# Design review: a nanobody against a DUF4265 protein

The target is a DUF4265 domain-containing protein from Gammaproteobacteria: MNQSGDEMTRHQRIVFRLERDEDGYPPSDYERLWAKPLPGGNYLIDNIPFFVMGISAGDEVSVRNEDGELIFDRLIKRSGASTFRLIPVDPSDSEKFRADFEALGCSVECHRRLGLIAASVPEFAPIQPFLDYLVEGQEKGVFDVEEGALRHELAV

The starting binder is a 120-residue nanobody (VHH): QVQLVESGGGLVQAGGSLRLSCAASGFTDNVKLMNWFRRAPGKEREFVAAINLPLGLIFYTDSVQGRFTISRDHAKNTVSLQMNSLRPEDTAVYYCAALEVGGTHAEVYWGQGTRVTVSA

Modelled complex:
């Protein structure tokens, strides 16, 4: 149980529409992300996306209200956090990969039903060691990787 | 509670050296990185160097590679930045930072900063 307590009375859920491929992935048409309201009516994303593309924890977004649901409208301000998703080839390796990502300075969420690991590389953590870890793991065939959002500048 | 105190800043001529130190207390097992950042006058804060505590990995921004050395003294719980071949462009307030990561959240703790001035 990794989730720290948060201020429940201030958090809202924002609904993001997902595009599903021909195999039905991701397994839902929508992903709901926790967000905190900001002055002026925008929201700050407060968890790590498993499926939505181009959104990271800490992003500022605008919404439309439809029948009491907050629907994602537009990305307003990017955070400096980069987001990646991993699917371990052997699900029993998930805890090892989570621990390695935390040691590299990443925040992590795990989707236990799908065996998916979502990792956020904070703005202040250097990204290259994490990218090197990902390349090595793909080359060894121990997980598959998806880039959700890349916000760090890369070396030339 | 994590607390960071920098020291070692000062005035130095171009080509000279300084050694910055960051004394840390209140660490938990969740502190994963110790960083140096700097803020030059009129500019945004930029990354300088980091040491990864669990793995011992070290990272530098390109402009300081080969001139600066980050090191860790486990016994004294300090992180140092040896700055050699200093240039006027290195003039900045240097900040020590600690990155604490647990679960889905990361938190950064900052020191007060130490001023480095490199004269031509």
């Amino acid at each position: 149980m990794n989730q720290s307590g948060d201020e429940m009375t201030r958090h809202q859920r924002i609904v993001f529409r997902l595009e599903r491929d021909e195999d039905g992935y991701p397994p839902s048409d929508y992903e709901r992300l926790w967000a905190k309201p900001l002055p002026g009516g925008n929201y700050l994303i407060d968890n790590i996306p498993f499926f939505v593309m181009g959104i990271s924890a800490g992003d500022e977004v605008s919404v439309r209200n439809e029948d009491g649901e907050l629907i994602f409208d537009r990305l307003i301000k990017r955070s400096g956090a980069s987001t990646f998703r991993l699917i371990p080839v052997d699900p029993s390796d998930s805890e090892k990969f989570r621990a390695d990502f935390e040691a590299l300075g990443c925040s992590v969420e795990c989707h236990r039903r799908l065996g998916l690991i979502a990792a956020s590389v904070p703005e202040f953590a250097p990204i290259q060691p994490f990218l090197d870890y990902l390349v090595e793991g793909q080359e060894k065939g121990v997980f598959d990787v998806e880039e959700g959002a890349l916000r760090h500048e890369l070396a030339v | 509670q994590v607390q960071l105190v920098e020291s070692g800043g000062g005035l130095v001529q171009a080509g000279g050296s300084l050694r910055l130190s960051c004394a840390a207390s209140g660490f938990t097992d969740n502190v994963k990185l110790m960083n140096w950042f700097r803020r030059a006058p009129g500019k945004e804060r930029e990354f300088v160097a980091a040491i990864n505590l669990p793995l011992g990995l070290i990272f530098y921004t390109d402009s300081v590679q080969g001139r600066f050395t980050i090191s860790r003294d486990h016994a004294k719980n300090t992180v140092s930045l040896q700055m050699n071949s200093l240039r006027p462009e290195d003039t900045a307030v240097y900040y020590c930072a600690a990155l604490e990561v647990g679960g889905t959240h990361a938190e950064v703790y900052w020191g007060q900063g130490t001023r480095v001035t490199v004269s031509a």

At the outset, the binder's CDR loops and framework aromatics surround a target loop carrying Pro122, Phe124, Ala125 and Pro126. CDR2 also meets a helix ending at target Ala103 and Leu104, while CDR3 follows the target strand from Ser107 to Glu109. Numbering is sequential along each chain and follows no antibody scheme. Every structure and binding effect described here is computed, not measured.

## 1. Position 33

This mutant has isoleucine in place of Leu33, a CDR1 residue resting on target Ala125. Following the substitution, the binder is predicted to bind far more strongly, and it becomes the best design so far.

Ile33 reaches target Pro126 as well as Ala125. Elsewhere, binder Val101 gains contact with target Ser107, and binder Gly103 loses a backbone hydrogen bond. Branching nearer the backbone probably fits the target loop more closely.

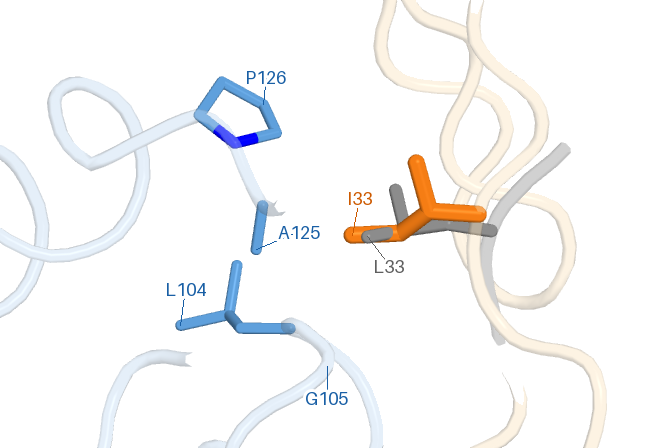
Isoleucine in place of Leu33 near target Ala125 and Pro126, with the old side chain gray, the new one orange and target residues blue. The close-ups each come from a single predicted structure, whose polar contacts are dashed; the text follows the consensus of the predictions, so the two can differ.

## 2. Position 59

Arginine takes the place of Phe59, which lies in CDR2 against target Pro126 and Pro129. With this applied, predicted binding is reduced, so Phe59 stays.

Arg59 touches target Gln128 and Pro129 but leaves Pro126. A charged, flexible side chain probably suits these nonpolar proline rings poorly.

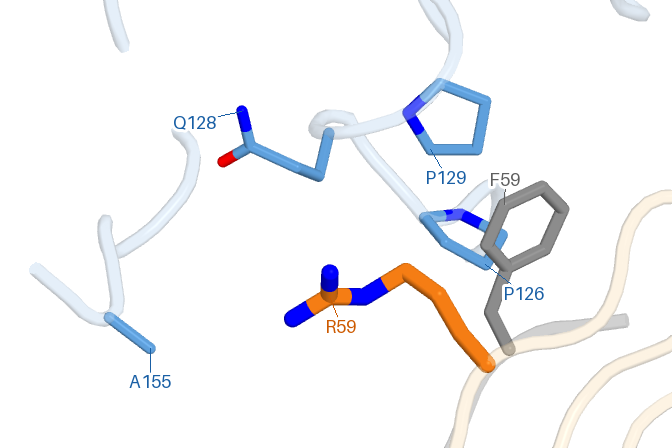
Arginine in place of Phe59, with target Pro126, Gln128 and Pro129.

## 3. Positions 52 and 54

CDR2 receives proline in place of Asn52 and leucine in place of Pro54. Asn52 hydrogen-bonds to the backbone of target Ala103, and Pro54 rests against that alanine. Bearing these substitutions, the binder is expected to bind far less strongly, and neither is kept.

No reliable bound structure emerges. Proline cannot donate asparagine's hydrogen bond, and relocating a proline may reshape the loop, but either change could be responsible.

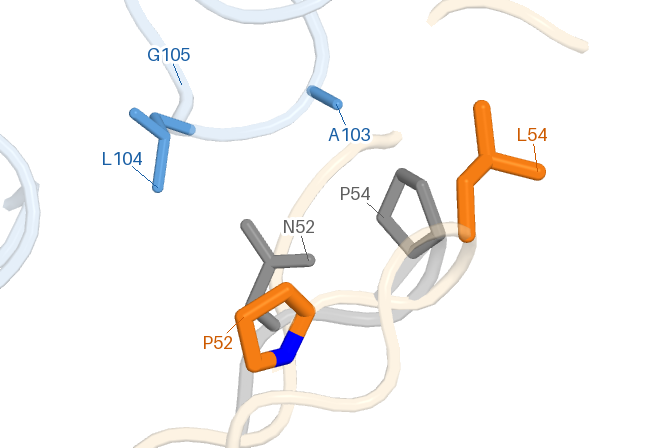
Proline in place of Asn52 and leucine in place of Pro54, with target Ala103 and Leu104.

## 4. Positions 54 and 101

Here asparagine replaces Pro54, beside target Ala103, and tyrosine replaces Val101, a CDR3 residue touching target Gly105 and Ser107. This mutant's predicted binding falls far below that of the best design so far, and it is set aside.

Its placement on the target is uncertain. Tyrosine may be too large for valine's space, though its effect cannot be separated from the loss of proline.

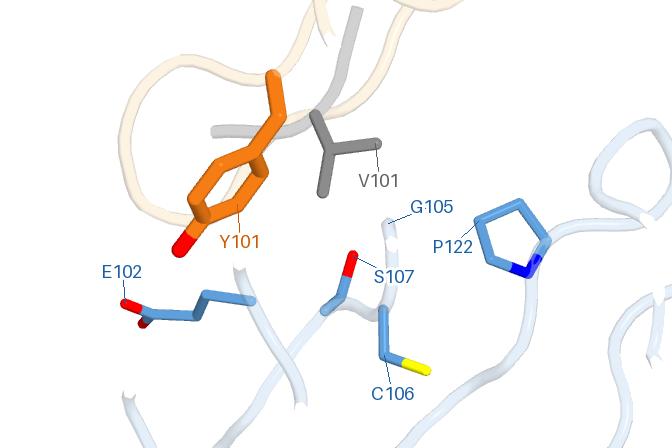
Tyrosine in place of Val101, laid onto the earlier design's pose, with target Gly105 and Ser107.

## 5. Positions 59 and 101

Glutamine in place of Phe59, which covers target Pro126 and Pro129, accompanies tyrosine in place of Val101, beside target Gly105 and Ser107. Following these substitutions, modelled binding is far weaker, and both are dropped.

Again the contacts cannot be trusted. Tyr101 is shared with the previous mutant, which makes it a suspect, but it is never tested alone.

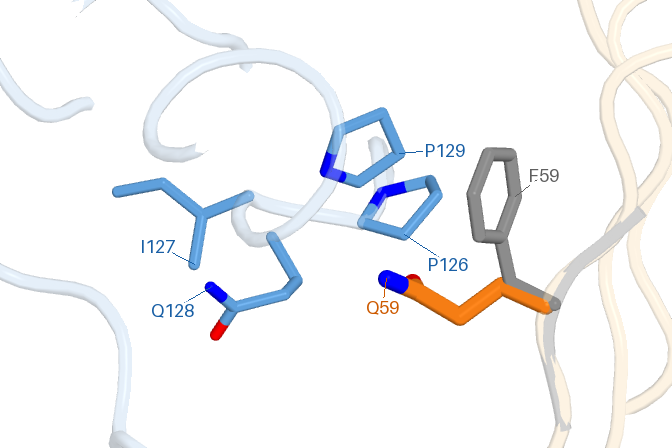
Glutamine in place of Phe59, laid onto the earlier design's pose, with target Pro126 and Pro129.

## 6. Positions 59 and 104

This mutant has valine in place of Phe59, over the same target prolines, and histidine in place of Thr104, a CDR3 residue touching target Glu109. With both applied, predicted binding is enhanced, and the pair carries forward.

Val59 keeps both proline contacts. His104 retains target Glu109, adds Asp46, Asn47 and Ile48, and hydrogen-bonds to the Asp46 backbone. Valine's compact fit and histidine's wider reach could each contribute.

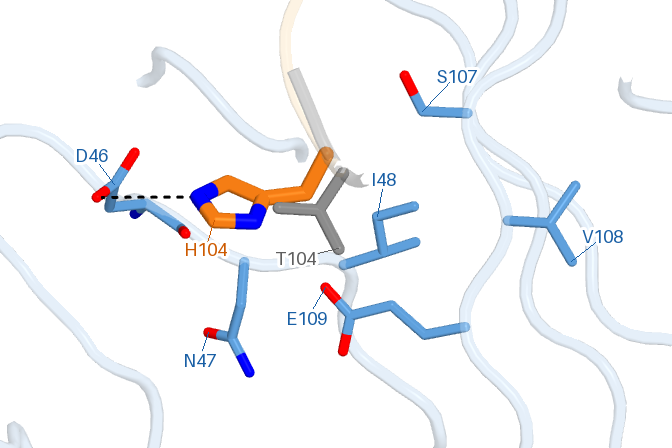
Histidine in place of Thr104, with target Asp46, Asn47, Ile48 and Glu109.

## 7. Positions 52 and 54

Threonine replaces Asn52, which bonds to the backbone of target Ala103, and asparagine replaces Pro54, which now only grazes that residue. Bearing this pair, the binder is predicted to bind less strongly, so the earlier residues remain.

Both new side chains merely brush target Ala103. The missing hydrogen bond is a plausible cost, although the proline is also gone and contacts shift in the other loops.

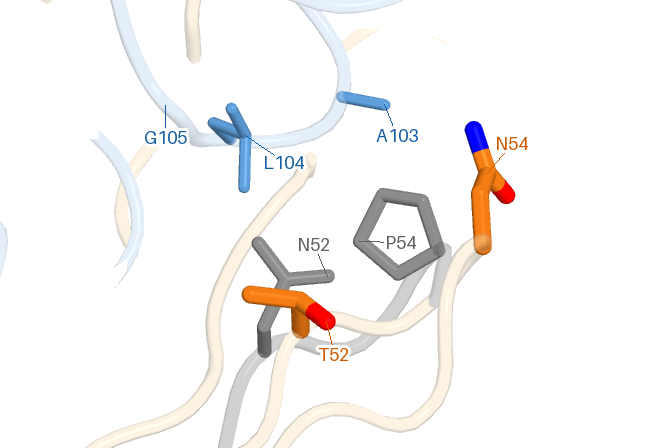
Threonine in place of Asn52 and asparagine in place of Pro54, with target Ala103 and Leu104.

## 8. Position 59

Phenylalanine returns in place of Val59, which touches target Pro126 and Pro129. In computed binding, this mutant underperforms the best design so far, and valine stays.

The ring contacts target Pro126 and Gln128 but misses Pro129. This isolates a benefit of valine when binder His104 is present, probably because it fits against both prolines.

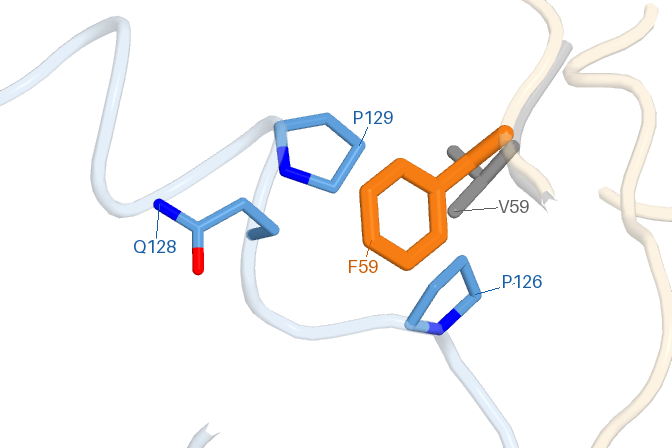
Phenylalanine in place of Val59, with target Pro126, Gln128 and Pro129.

## 9. Position 106

CDR3 receives phenylalanine in place of Ala106, which sits against target Pro122. Following this substitution, the binder is expected to bind far more weakly, and alanine is retained.

Phe106 touches the same proline and gains no partner. The contacts do not explain so large a loss, though the ring may crowd the loop.

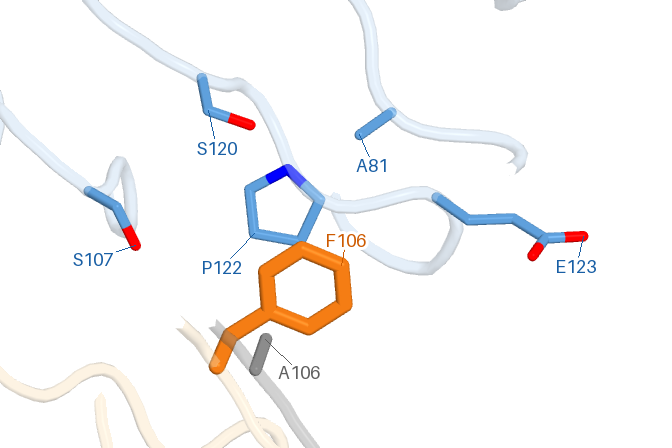
Phenylalanine in place of Ala106, with target Ser120, Pro122 and Glu123.

## 10. Position 105

Arginine takes the place of His105, a CDR3 residue whose backbone hydrogen-bonds to target Ser107. With this applied, predicted binding is roughly maintained, and the best design so far is unchanged.

Arg105 forms a salt bridge with target Asp46 but also approaches the positive charge of target Lys36. Attraction and repulsion may cancel.

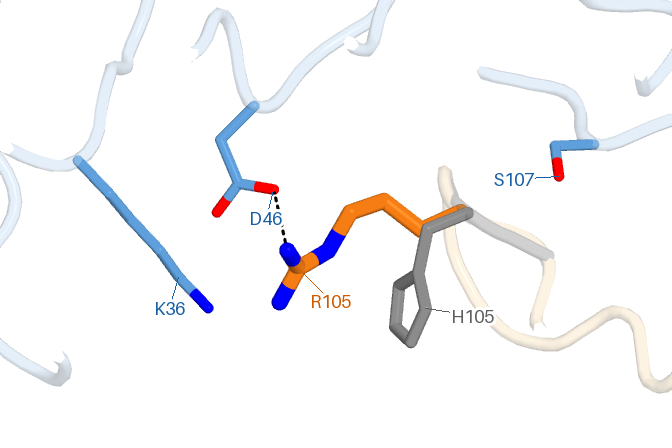
Arginine in place of His105, with target Lys36, Asp46 and Ser107.

## 11. Positions 50 and 99

Phenylalanine replaces Ala50, a CDR2 contact for target Pro126, and tyrosine replaces Leu99, a CDR3 contact for target Pro122 and Ala125. Bearing both, the binder is predicted to bind far less strongly, and neither is adopted.

No dependable complex is obtained. Added bulk around this target loop may prevent close approach, but which ring matters is unresolved.

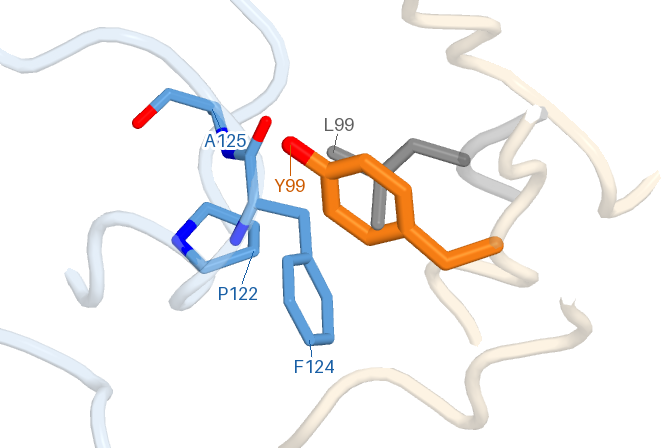
Tyrosine in place of Leu99, with target Pro122, Phe124 and Ala125.

## 12. Positions 50 and 54

This mutant has threonine in place of Ala50, against target Pro126, and arginine in place of Pro54, which skims target Ala103. Its modelled binding greatly underperforms the best design so far, and it is discarded.

Thr50 still meets target Pro126, while Arg54 finds no lasting partner. Binder Ile33 loses target Pro126, and binder Lys32 loses target Gly105, suggesting that one or both substitutions disturb the seating of CDR1.

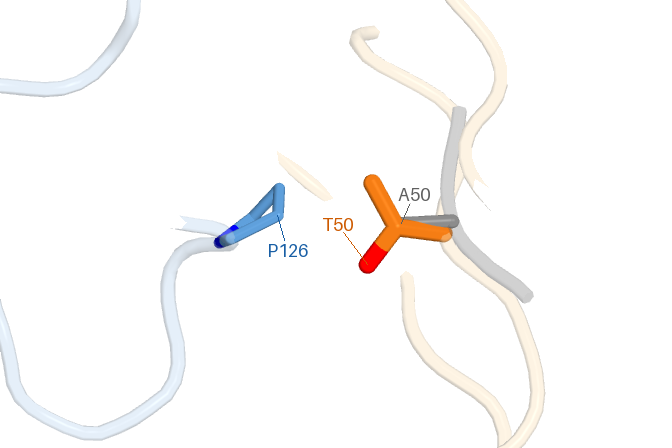
Threonine in place of Ala50, with target Pro126.

## 13. Position 32

CDR1 receives asparagine in place of Lys32, which lies against target Gly105. Following the substitution, predicted binding is weaker, so lysine stays.

Asn32 hydrogen-bonds to the backbone of target Glu102, but the glycine contact goes, as does binder His104's packing against target Asp46. The new bond apparently does not repay the lost packing.

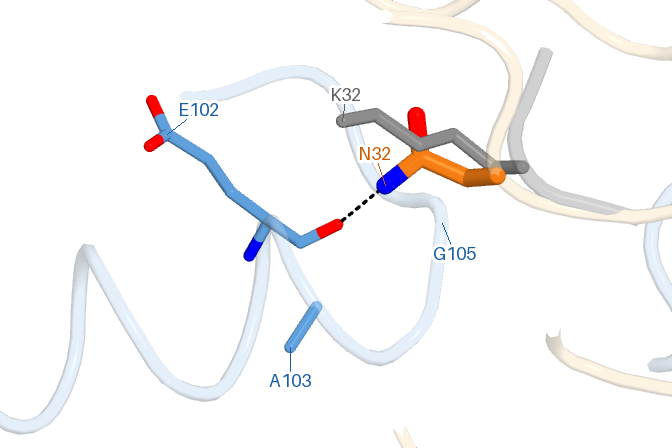
Asparagine in place of Lys32, with target Glu102 and Gly105.

## 14. Positions 103 and 105

Serine in place of Gly103 joins arginine in place of His105. Both old CDR3 residues hydrogen-bond through their backbones to target Ser107. With the pair applied, computed binding is enhanced, giving a new best design so far.

Ser103 touches the target only lightly. Arg105 pairs with target Asp46, remains near Lys36, and now lies against Leu44 and Ala57. Binder Gly102 gains a backbone bond to target Ser107, while His104 loses its bond to target Asp46. Since arginine alone changes little, serine appears to make the difference, perhaps by repositioning the loop.

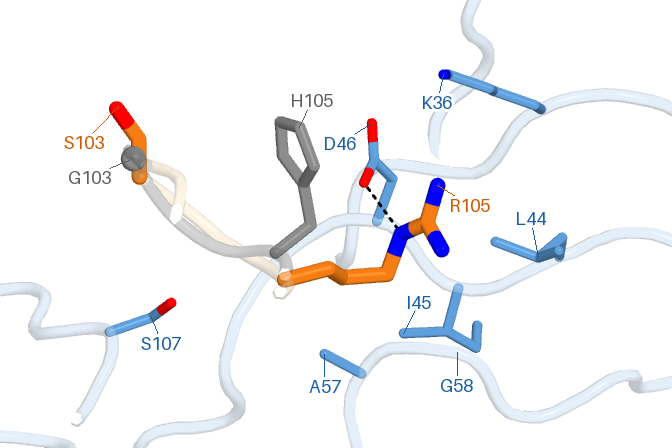
Serine in place of Gly103 and arginine in place of His105, with target Lys36, Leu44, Asp46 and Ala57.

## 15. Positions 55 and 102

Valine replaces Leu55, which covers target Ala103 and Leu104 from CDR2, and histidine replaces Gly102, whose backbone bonds to target Ser107. Bearing these substitutions, the binder is expected to bind far less strongly, and both are rejected.

His102 keeps the backbone bond, but Val55 scarcely reaches target Ala103 and loses Leu104. Binder Leu57 gains a contact, while Phe47, Val101 and Arg105 lose some packing. Valine's shorter reach, histidine's bulk or both may be responsible.

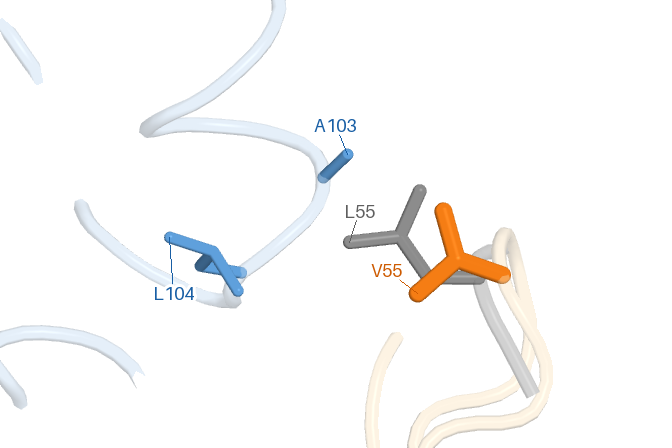
Valine in place of Leu55, with target Ala103 and Leu104.

## 16. Positions 103 and 104

Glycine returns in place of Ser103, which only brushes the target. Arginine replaces His104, which touches target Asp46 and Asn47 and hydrogen-bonds to Glu109. This mutant's predicted binding trails the best design so far, which stands.

Arg104 forms a salt bridge and a hydrogen bond with target Asp46 but lacks the Glu109 bond. Gly103 makes little contact, and binder Asn52, Leu99 and Val101 lose interactions. A looser loop or poorer side-chain fit may outweigh the charge pairing.

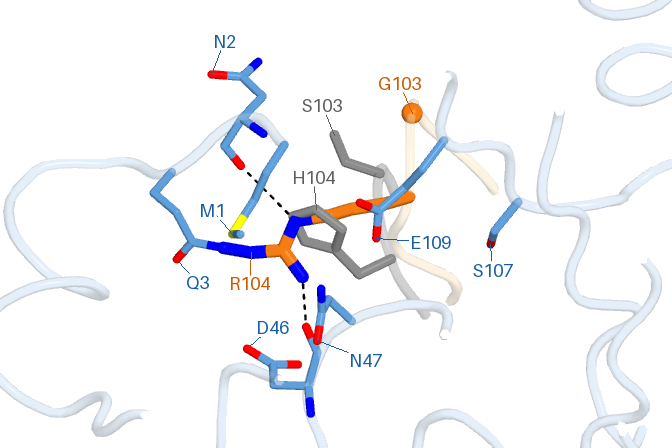
Glycine in place of Ser103 and arginine in place of His104, with target Asp46, Asn47 and Glu109.

## 17. Position 33

This mutant has valine in place of Ile33, which presses against target Ala125 and Pro126. Following the substitution, the binder is predicted to bind far more weakly, and isoleucine stays.

Val33 only skims the target loop. Binder Phe47 loses target Pro126, and Asn52 loses its bond to target Leu104. Leucine has isoleucine's size and valine its branching, so this position seems to need both.

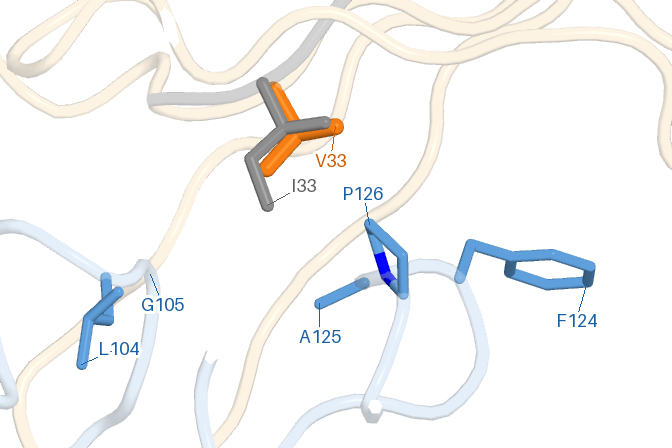
Valine in place of Ile33, with target Phe124, Ala125 and Pro126.

## What this target wants from a binder

The best design overall is mutant 14, predicted to bind far more strongly than the start through a confidently modelled interface. It carries Ile33, Val59, Ser103, His104 and Arg105: QVQLVESGGGLVQAGGSLRLSCAASGFTDNVKIMNWFRRAPGKEREFVAAINLPLGLIVYTDSVQGRFTISRDHAKNTVSLQMNSLRPEDTAVYYCAALEVGSHRAEVYWGQGTRVTVSA

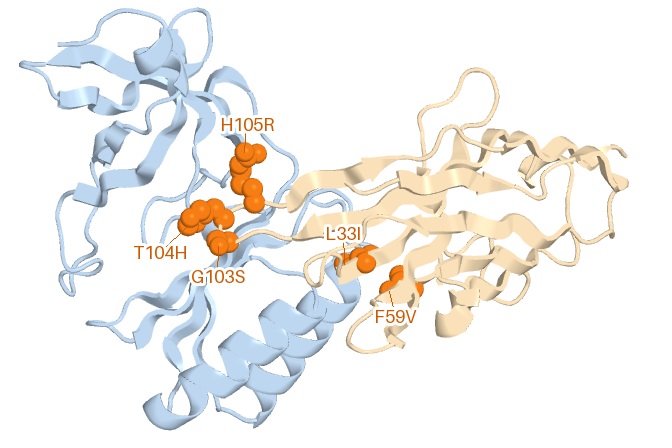
The final complex, with the target pale blue, the binder pale orange and side chains that differ from the start as orange spheres.

The predictions favor closely fitted nonpolar contact from target Pro122 to Pro129. The clearest binder preferences are isoleucine over leucine or valine at 33, valine over larger residues at 59, and alanine over phenylalanine at 106. Binder Phe37, Val108 and Trp110 surround target Phe124, Asn35 bonds to its backbone, and Phe47 meets target Pro126, though none of these is varied.

Near the end of the target helix, the predictions favor binder Lys32 over asparagine. They also support keeping Asn52 for backbone hydrogen bonds and Pro54 and Leu55 for packing, on evidence from paired substitutions. Toward target Asp46 and Glu109, they favor binder Ser103, His104 and Arg105 together.

Extra bulk at binder Ala50, Leu99, Val101 and Gly102 is best avoided, although each is changed only alongside another residue. A new salt bridge or hydrogen bond is not enough to improve predicted binding, particularly when existing packing is lost.